Designing a minibinder against a tail fiber protein

A tryptophan offers its broad ring from a strand of our target, a tail fiber protein, with a methionine and a valine following on the same face. A 79-residue minibinder lays its second strand alongside that strand and rests its third helix on these greasy side chains. All the structures and binding outcomes here come from computer prediction, and none has been measured.

The target sequence is: MAAGLQCFDAQGRLTLDVTDRMGRVVGSVLTGNNAGDITDSGMSYGDPWFMVVLQPGQSEGYFYQGGAVVTKWRPAVTINGNNISWTAGVPSLLIYGVY

The starting binder is: SKRYRLLIGGKIDIELNLPDPGFDDEEVQERLDAIREAAESGDEEAVEQLLETANSEDKAAGIAATIVVQAILIILEQR

Every mutation is made in the binder, and each trial is compared with the reference, the best design up to that point.

What happens if we change glutamate 37 to lysine in the first helix, and glutamate 48 to arginine and asparagine 55 to arginine in the second? Neither glutamate has a lasting target contact, while Asn55 grazes target Arg21 and Met22. The trio comes out ahead in the prediction and becomes the reference. Arg55 now lies against target Met22. Its longer reach may help, but so may the shift in overall charge.

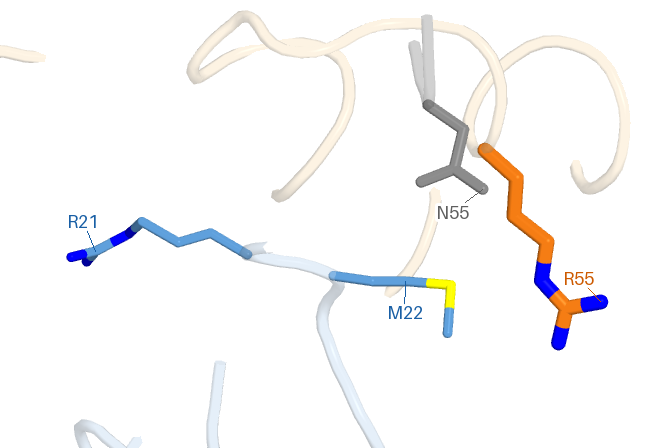
Asparagine 55 to arginine beside target Arg21 and Met22, with the old side chain gray, the new one orange and target residues blue. Only one of the repeated predictions is pictured each time, with dashes for its possible hydrogen bonds; the text follows the consensus of the predictions, so the two can differ.

How about leucine 16 to tyrosine in the second strand, alanine 71 to glycine in the third helix, and arginine 79 to glutamate at the tail? Leu16 and Ala71 rest on target Met51, and Arg79 brushes target Pro56. The predicted loss is large, and the reference stands. The binder can no longer be placed reliably. A bulky, polar-tipped tyrosine may fit poorly in leucine's space, though no mutation is tested alone.

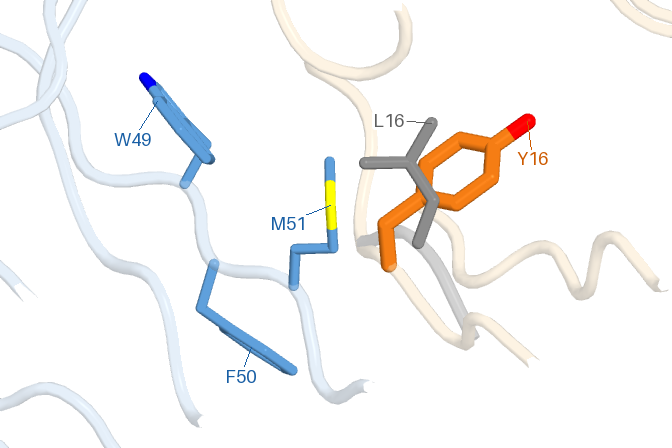
Leucine 16 to tyrosine, with target Trp49, Phe50 and Met51.

What do isoleucine 14 to leucine and asparagine 17 to threonine do to the pairing strand? Ile14 covers target Met51 and Val53, while Asn17 leans on target Phe50 and hydrogen-bonds to it, backbone to backbone. The pair is predicted to be advantageous, and we keep both. Those contacts persist, and binder Leu16 now reaches target Trp49. Threonine's preference for strands may steady the pairing, or leucine may let its neighbours settle more closely.

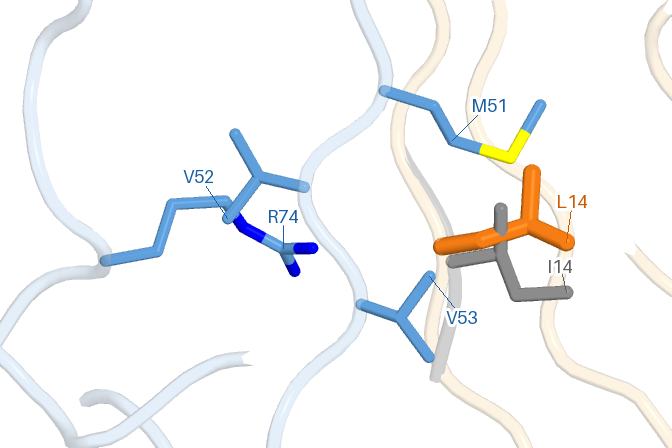
Isoleucine 14 to leucine, with target Met51, Val52, Val53 and Arg74.

And if we return threonine 17 to asparagine, adding alanine 54 to leucine and arginine 79 to glutamine? Thr17 pairs with target Phe50, Ala54 in the second helix has no regular target partner, and Arg79 now rests on target Pro56. Predicted binding is weaker, so none is kept. Asn17 holds the pairing and binder Val68 gains target Met51, but Gln79 lets go of the proline. Either that loss or the removal of threonine could be responsible.

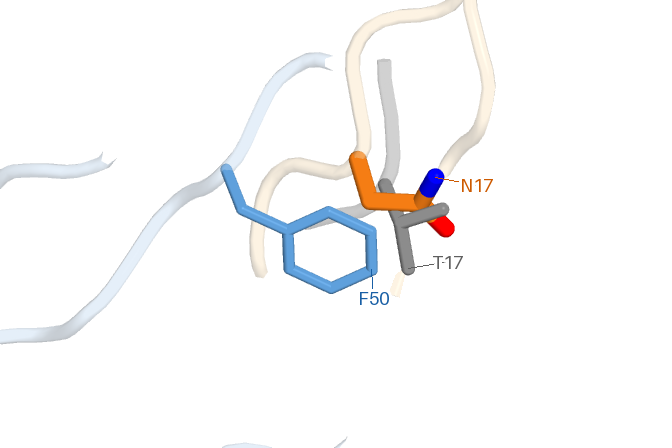
Threonine 17 to asparagine, next to target Phe50.

What should we expect from leucine 14 to phenylalanine, arginine 55 to glutamine and threonine 66 to isoleucine? Leu14 sits on target Met51 and Val53, Arg55 currently forms a salt bridge with target Asp20, and Thr66 in the third helix skims target Met22. This comes out far behind in the prediction and is dropped. Phe14 keeps the same partners, Ile66 still only skims, and Gln55 trades the salt bridge for a faint touch on target Val18. Crowding by the ring and loss of the charge are both plausible causes.

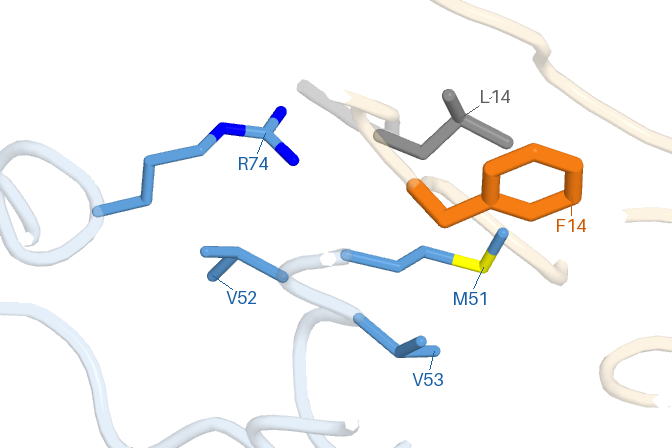
Leucine 14 to phenylalanine, among target Met51, Val52, Val53 and Arg74.

Does leucine 18 to methionine make a difference? Leu18, at the end of the pairing strand, touches target Trp49 and Tyr99. It brings a predicted gain and joins the reference. Met18 keeps only Tyr99, while binder Arg55 settles against target Met22. These contacts do not readily explain the gain; perhaps a flexible, unbranched chain fits with less strain.

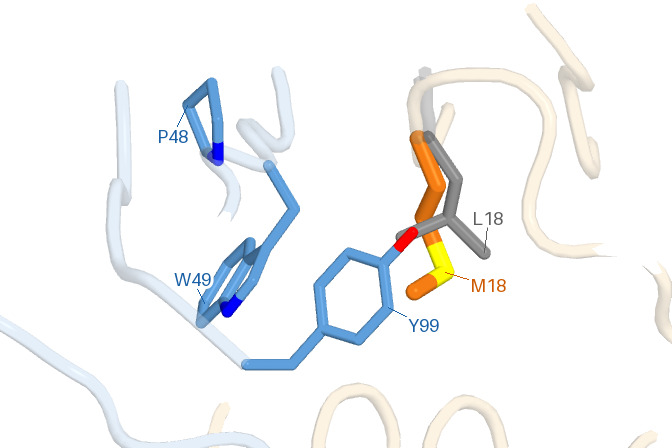
Leucine 18 to methionine, with target Pro48, Trp49 and Tyr99.

Where do leucine 14 to glutamine and arginine 79 to glutamine take us? Leu14 covers target Met51 and Val53, and Arg79 meets target Pro56. The pair is predicted to be severely damaging, and we discard it. No dependable arrangement of the complex emerges. A likely cause is the polar amide at position 14, which would give up water to lie on a greasy surface, though the tail may contribute.

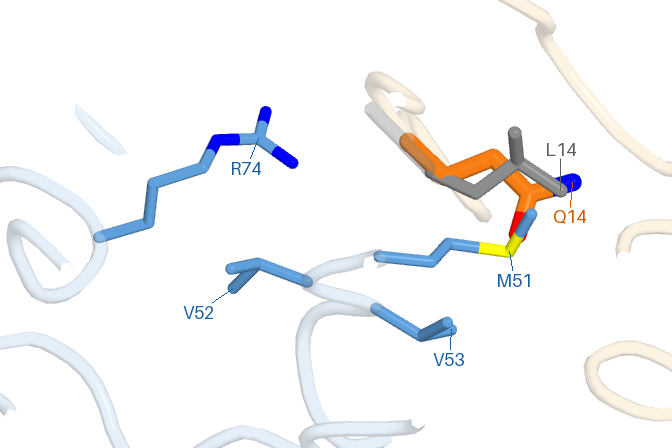
Leucine 14 to glutamine, with the variant laid onto the earlier design's pose beside target Met51, Val52, Val53 and Arg74.

What of leucine 16 to isoleucine, alone? Leu16 spans target Trp49 and Met51. Predicted binding is much weaker, so leucine stays. Ile16 holds Met51 but loses the tryptophan, and binder Arg79 slips off target Pro56. Since these side chains are isomers, shape is the probable issue: isoleucine branches next to the backbone, while leucine carries its bulk farther out.

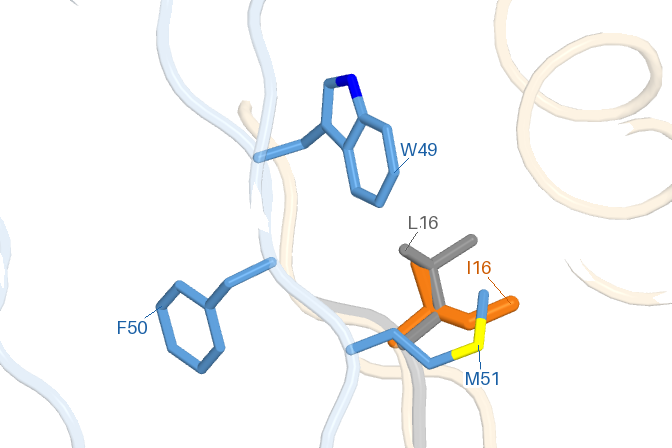
Leucine 16 to isoleucine, facing target Trp49, Phe50 and Met51.

How does the binder fare with leucine 16 to tryptophan, isoleucine 67 to valine and arginine 79 to tyrosine? Leu16 lies across target Trp49 and Met51, Ile67 in the third helix meets target Gly23 and Trp49, and Arg79 touches target Pro56. The result is a large predicted loss, leaving the reference unchanged. Each replacement keeps its partners, and binder Asp13 even adds a backbone hydrogen bond with target Arg74, so the contacts offer no explanation. Position 16 may again be missing leucine's particular shape.

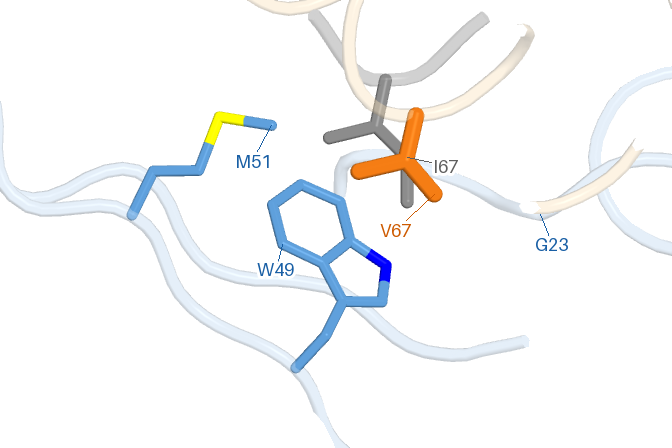
Isoleucine 67 to valine, with target Gly23, Trp49 and Met51.

What follows from aspartate 58 to asparagine in a loop, with alanine 60 to proline and alanine 71 to glycine in the third helix? Of these, only Ala71 steadily touches the target, at Met51. The set comes out ahead in the prediction and is carried forward. Gly71 just grazes target Met51 and Ile95, while binder Ile74 gains a hold on Ile95. Removing a methyl may let the helix settle closer, or proline may stabilize its start. Evidently glycine 71 can be accommodated, which points suspicion at its companions in the earlier loss.

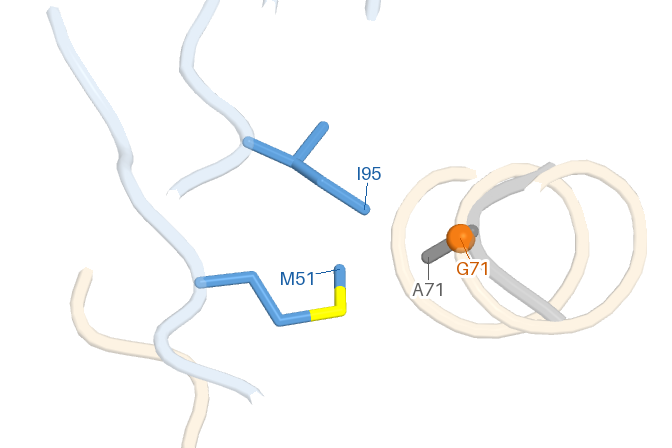
Alanine 71 to glycine, near target Met51 and Ile95.

Would isoleucine 75 to valine shift the balance? Ile75, late in the third helix, rests on target Val53. The mutation is predicted to be tolerated, with no real change, and we stay with the reference. Val75 still reaches Val53, and binder Ile67 picks up target Met51. A slightly smaller hydrophobic group seems sufficient here.

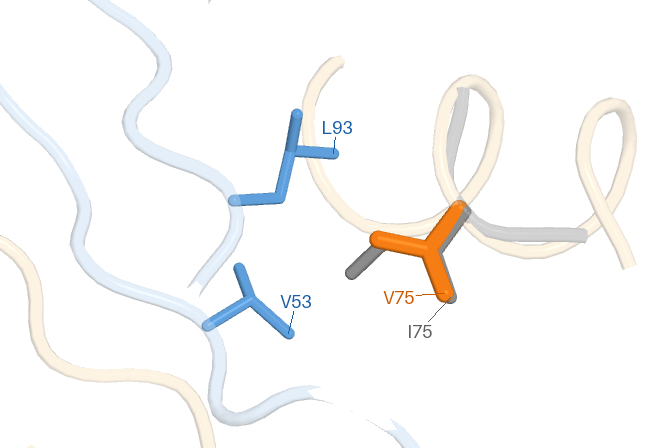
Isoleucine 75 to valine, with the old binder laid onto the new pose beside target Val53 and Leu93.

What if we combine glutamate 15 to valine, isoleucine 67 to leucine and glutamine 78 to asparagine? Glu15 pairs its backbone with target Val52 and lies against target Arg74, Ile67 meets target Gly23 and Trp49, and Gln78 at the helix end brushes target Leu93. The combination is predicted to be damaging and is set aside. Val15 and Leu67 retain their contacts, but Asn78 has none that lasts. Binder Arg5 also loses its salt bridge to target Glu60, and binder Gln70 its hydrogen bond to the backbone of target Gly23. A small shift in seating may have broken these polar links.

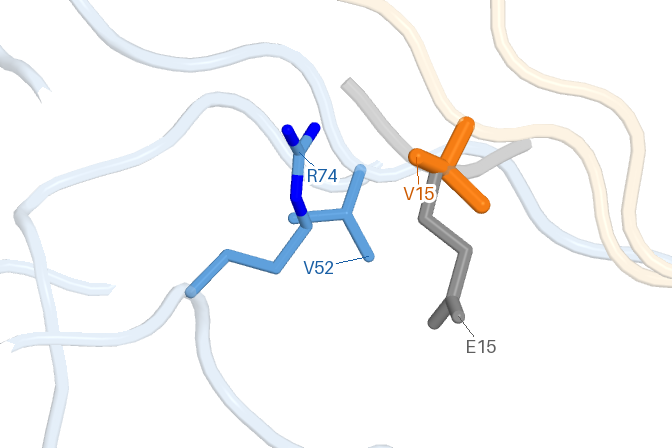
Glutamate 15 to valine, with target Val52 and Arg74.

How do isoleucine 12 to lysine, threonine 17 to isoleucine and isoleucine 63 to glutamine play out? In the strand, Ile12 skims target Val53 and Thr17 pairs with target Phe50; in the third helix, Ile63 leans on target Tyr99. The variant falls far behind in the prediction and goes no further. Its position on the target is uncertain. Putting polar groups at both ends of the hydrophobic patch could be the cause, but we cannot separate the mutations.

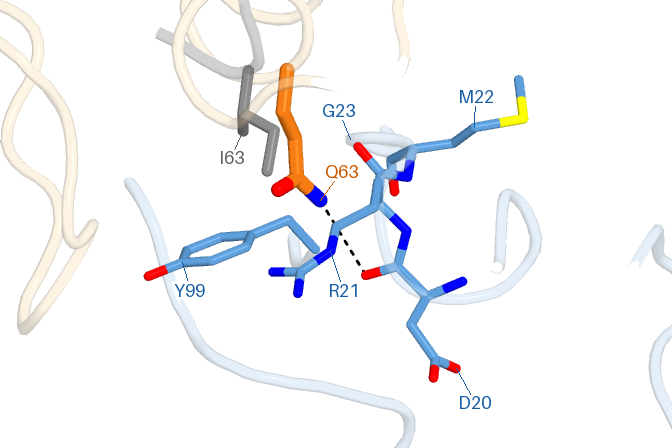
Isoleucine 63 to glutamine, with target Asp20, Arg21, Met22, Gly23 and Tyr99.

What about proline 21 to valine, in the loop after the pairing strand? Pro21 has no consistent target contact. Predicted binding is about the same, so proline remains. Val21 does reach target Tyr99, but a looser loop may offset the added contact.

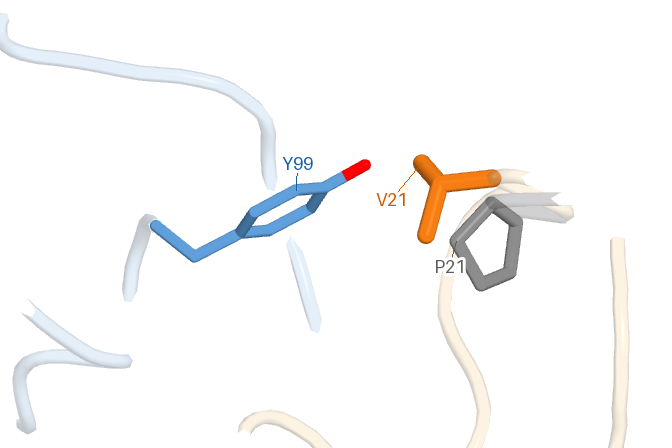
Proline 21 to valine, beside target Tyr99.

What does threonine 66 to isoleucine do by itself? In the present reference, this helix position makes no lasting contact with the target. Predicted binding is stronger, and we adopt the mutation. Ile66 lightly touches target Met22 and Gly23, and binder Pro21 takes over from Pro19 against target Tyr99. The new touch is faint, so isoleucine's better suitability for a helix may matter too. Its earlier appearance in a losing trial probably reflects the mutations at 14 or 55.

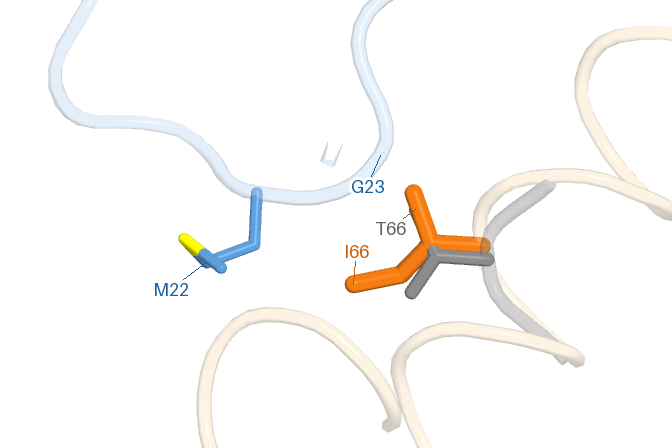
Threonine 66 to isoleucine, near target Met22 and Gly23.

What comes of aspartate 13 to isoleucine with arginine 55 to tyrosine? Asp13 pairs with target Leu54 and makes a salt bridge and a backbone hydrogen bond with target Arg74, though it sits near the like charge of target Glu60. Arg55 now has no steady partner. The predicted loss is large, and neither is kept. No trustworthy binding position is found. Since only Asp13 is firmly engaged in the reference, losing its charge is the likelier cause.

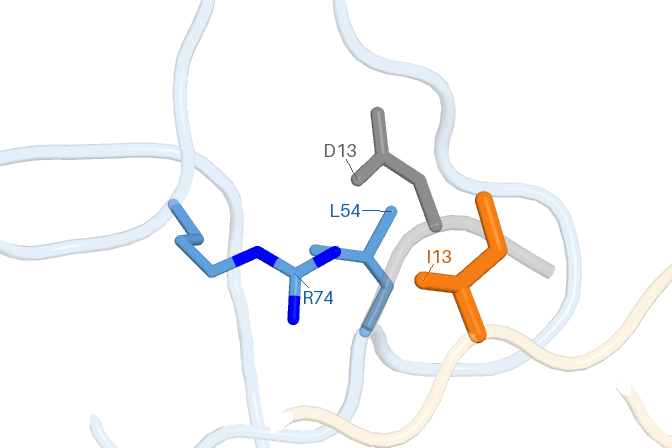
Aspartate 13 to isoleucine, with target Leu54 and Arg74.

How does the loop respond to proline 19 to leucine? Pro19 rests against target Pro48. The two designs come out about level in the prediction, and the reference holds. Leu19 keeps that contact and adds a backbone hydrogen bond with target Tyr99, perhaps at the price of proline's rigidity.

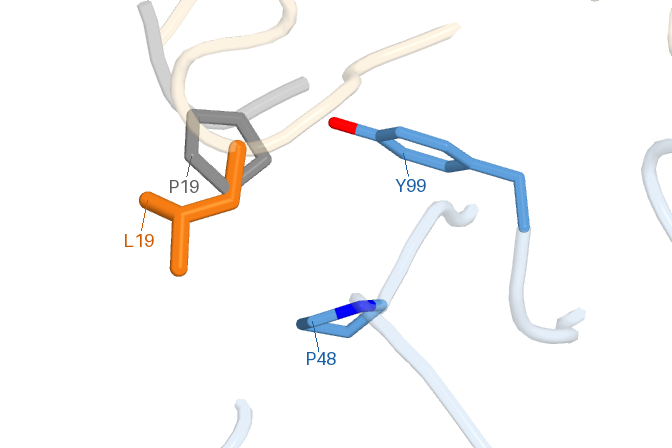
Proline 19 to leucine, with target Pro48 and Tyr99.

The best design overall is therefore the reference that gains Ile66, and it comes out far ahead of the start in the prediction. It also carries Leu14, Thr17, Met18, Lys37, Arg48, Arg55, Asn58, Pro60 and Gly71, and its interface is modelled with confidence.

Its sequence is: SKRYRLLIGGKIDLELTMPDPGFDDEEVQERLDAIRKAAESGDEEAVRQLLETARSENKPAGIAAIIVVQGILIILEQR

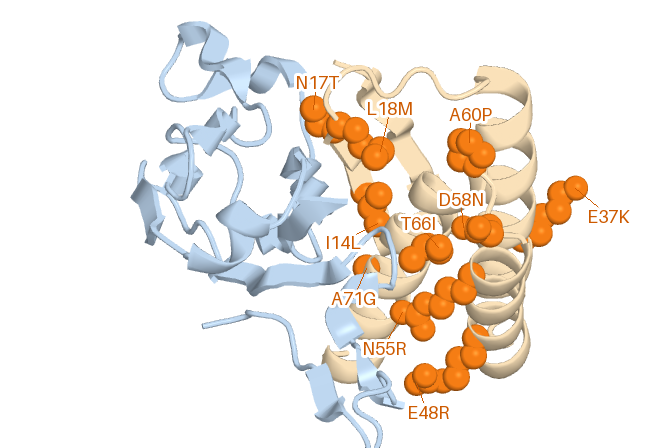
The whole final complex, with the target pale blue, the binder pale orange and side chains that differ from the start as orange spheres.

So what does this target want? The predictions favor a binder strand whose positions 13, 15 and 17 pair with the backbone of target Leu54, Val52 and Phe50. Along it they favor aspartate and glutamate at 13 and 15 beside target Arg74, threonine at 17, leucines at 14 and 16 over target Val53, Met51 and Trp49, and a flexible methionine at 18 against target Tyr99.

From the binder's third helix, they favor aliphatic side chains at 63, 66, 67, 74 and 75, with room for valine at 75 and glycine at 71. Polar links from binder Arg5 to target Glu60, and from binder Gln70 and Arg79 to the target backbone, complete the interface. The clearest predicted warning is against isoleucine at 16. Combined mutations also argue, less directly, against aromatic rings at 14 or 16, polar replacements at 12, 14 or 63, and giving up Asp13 or Arg79.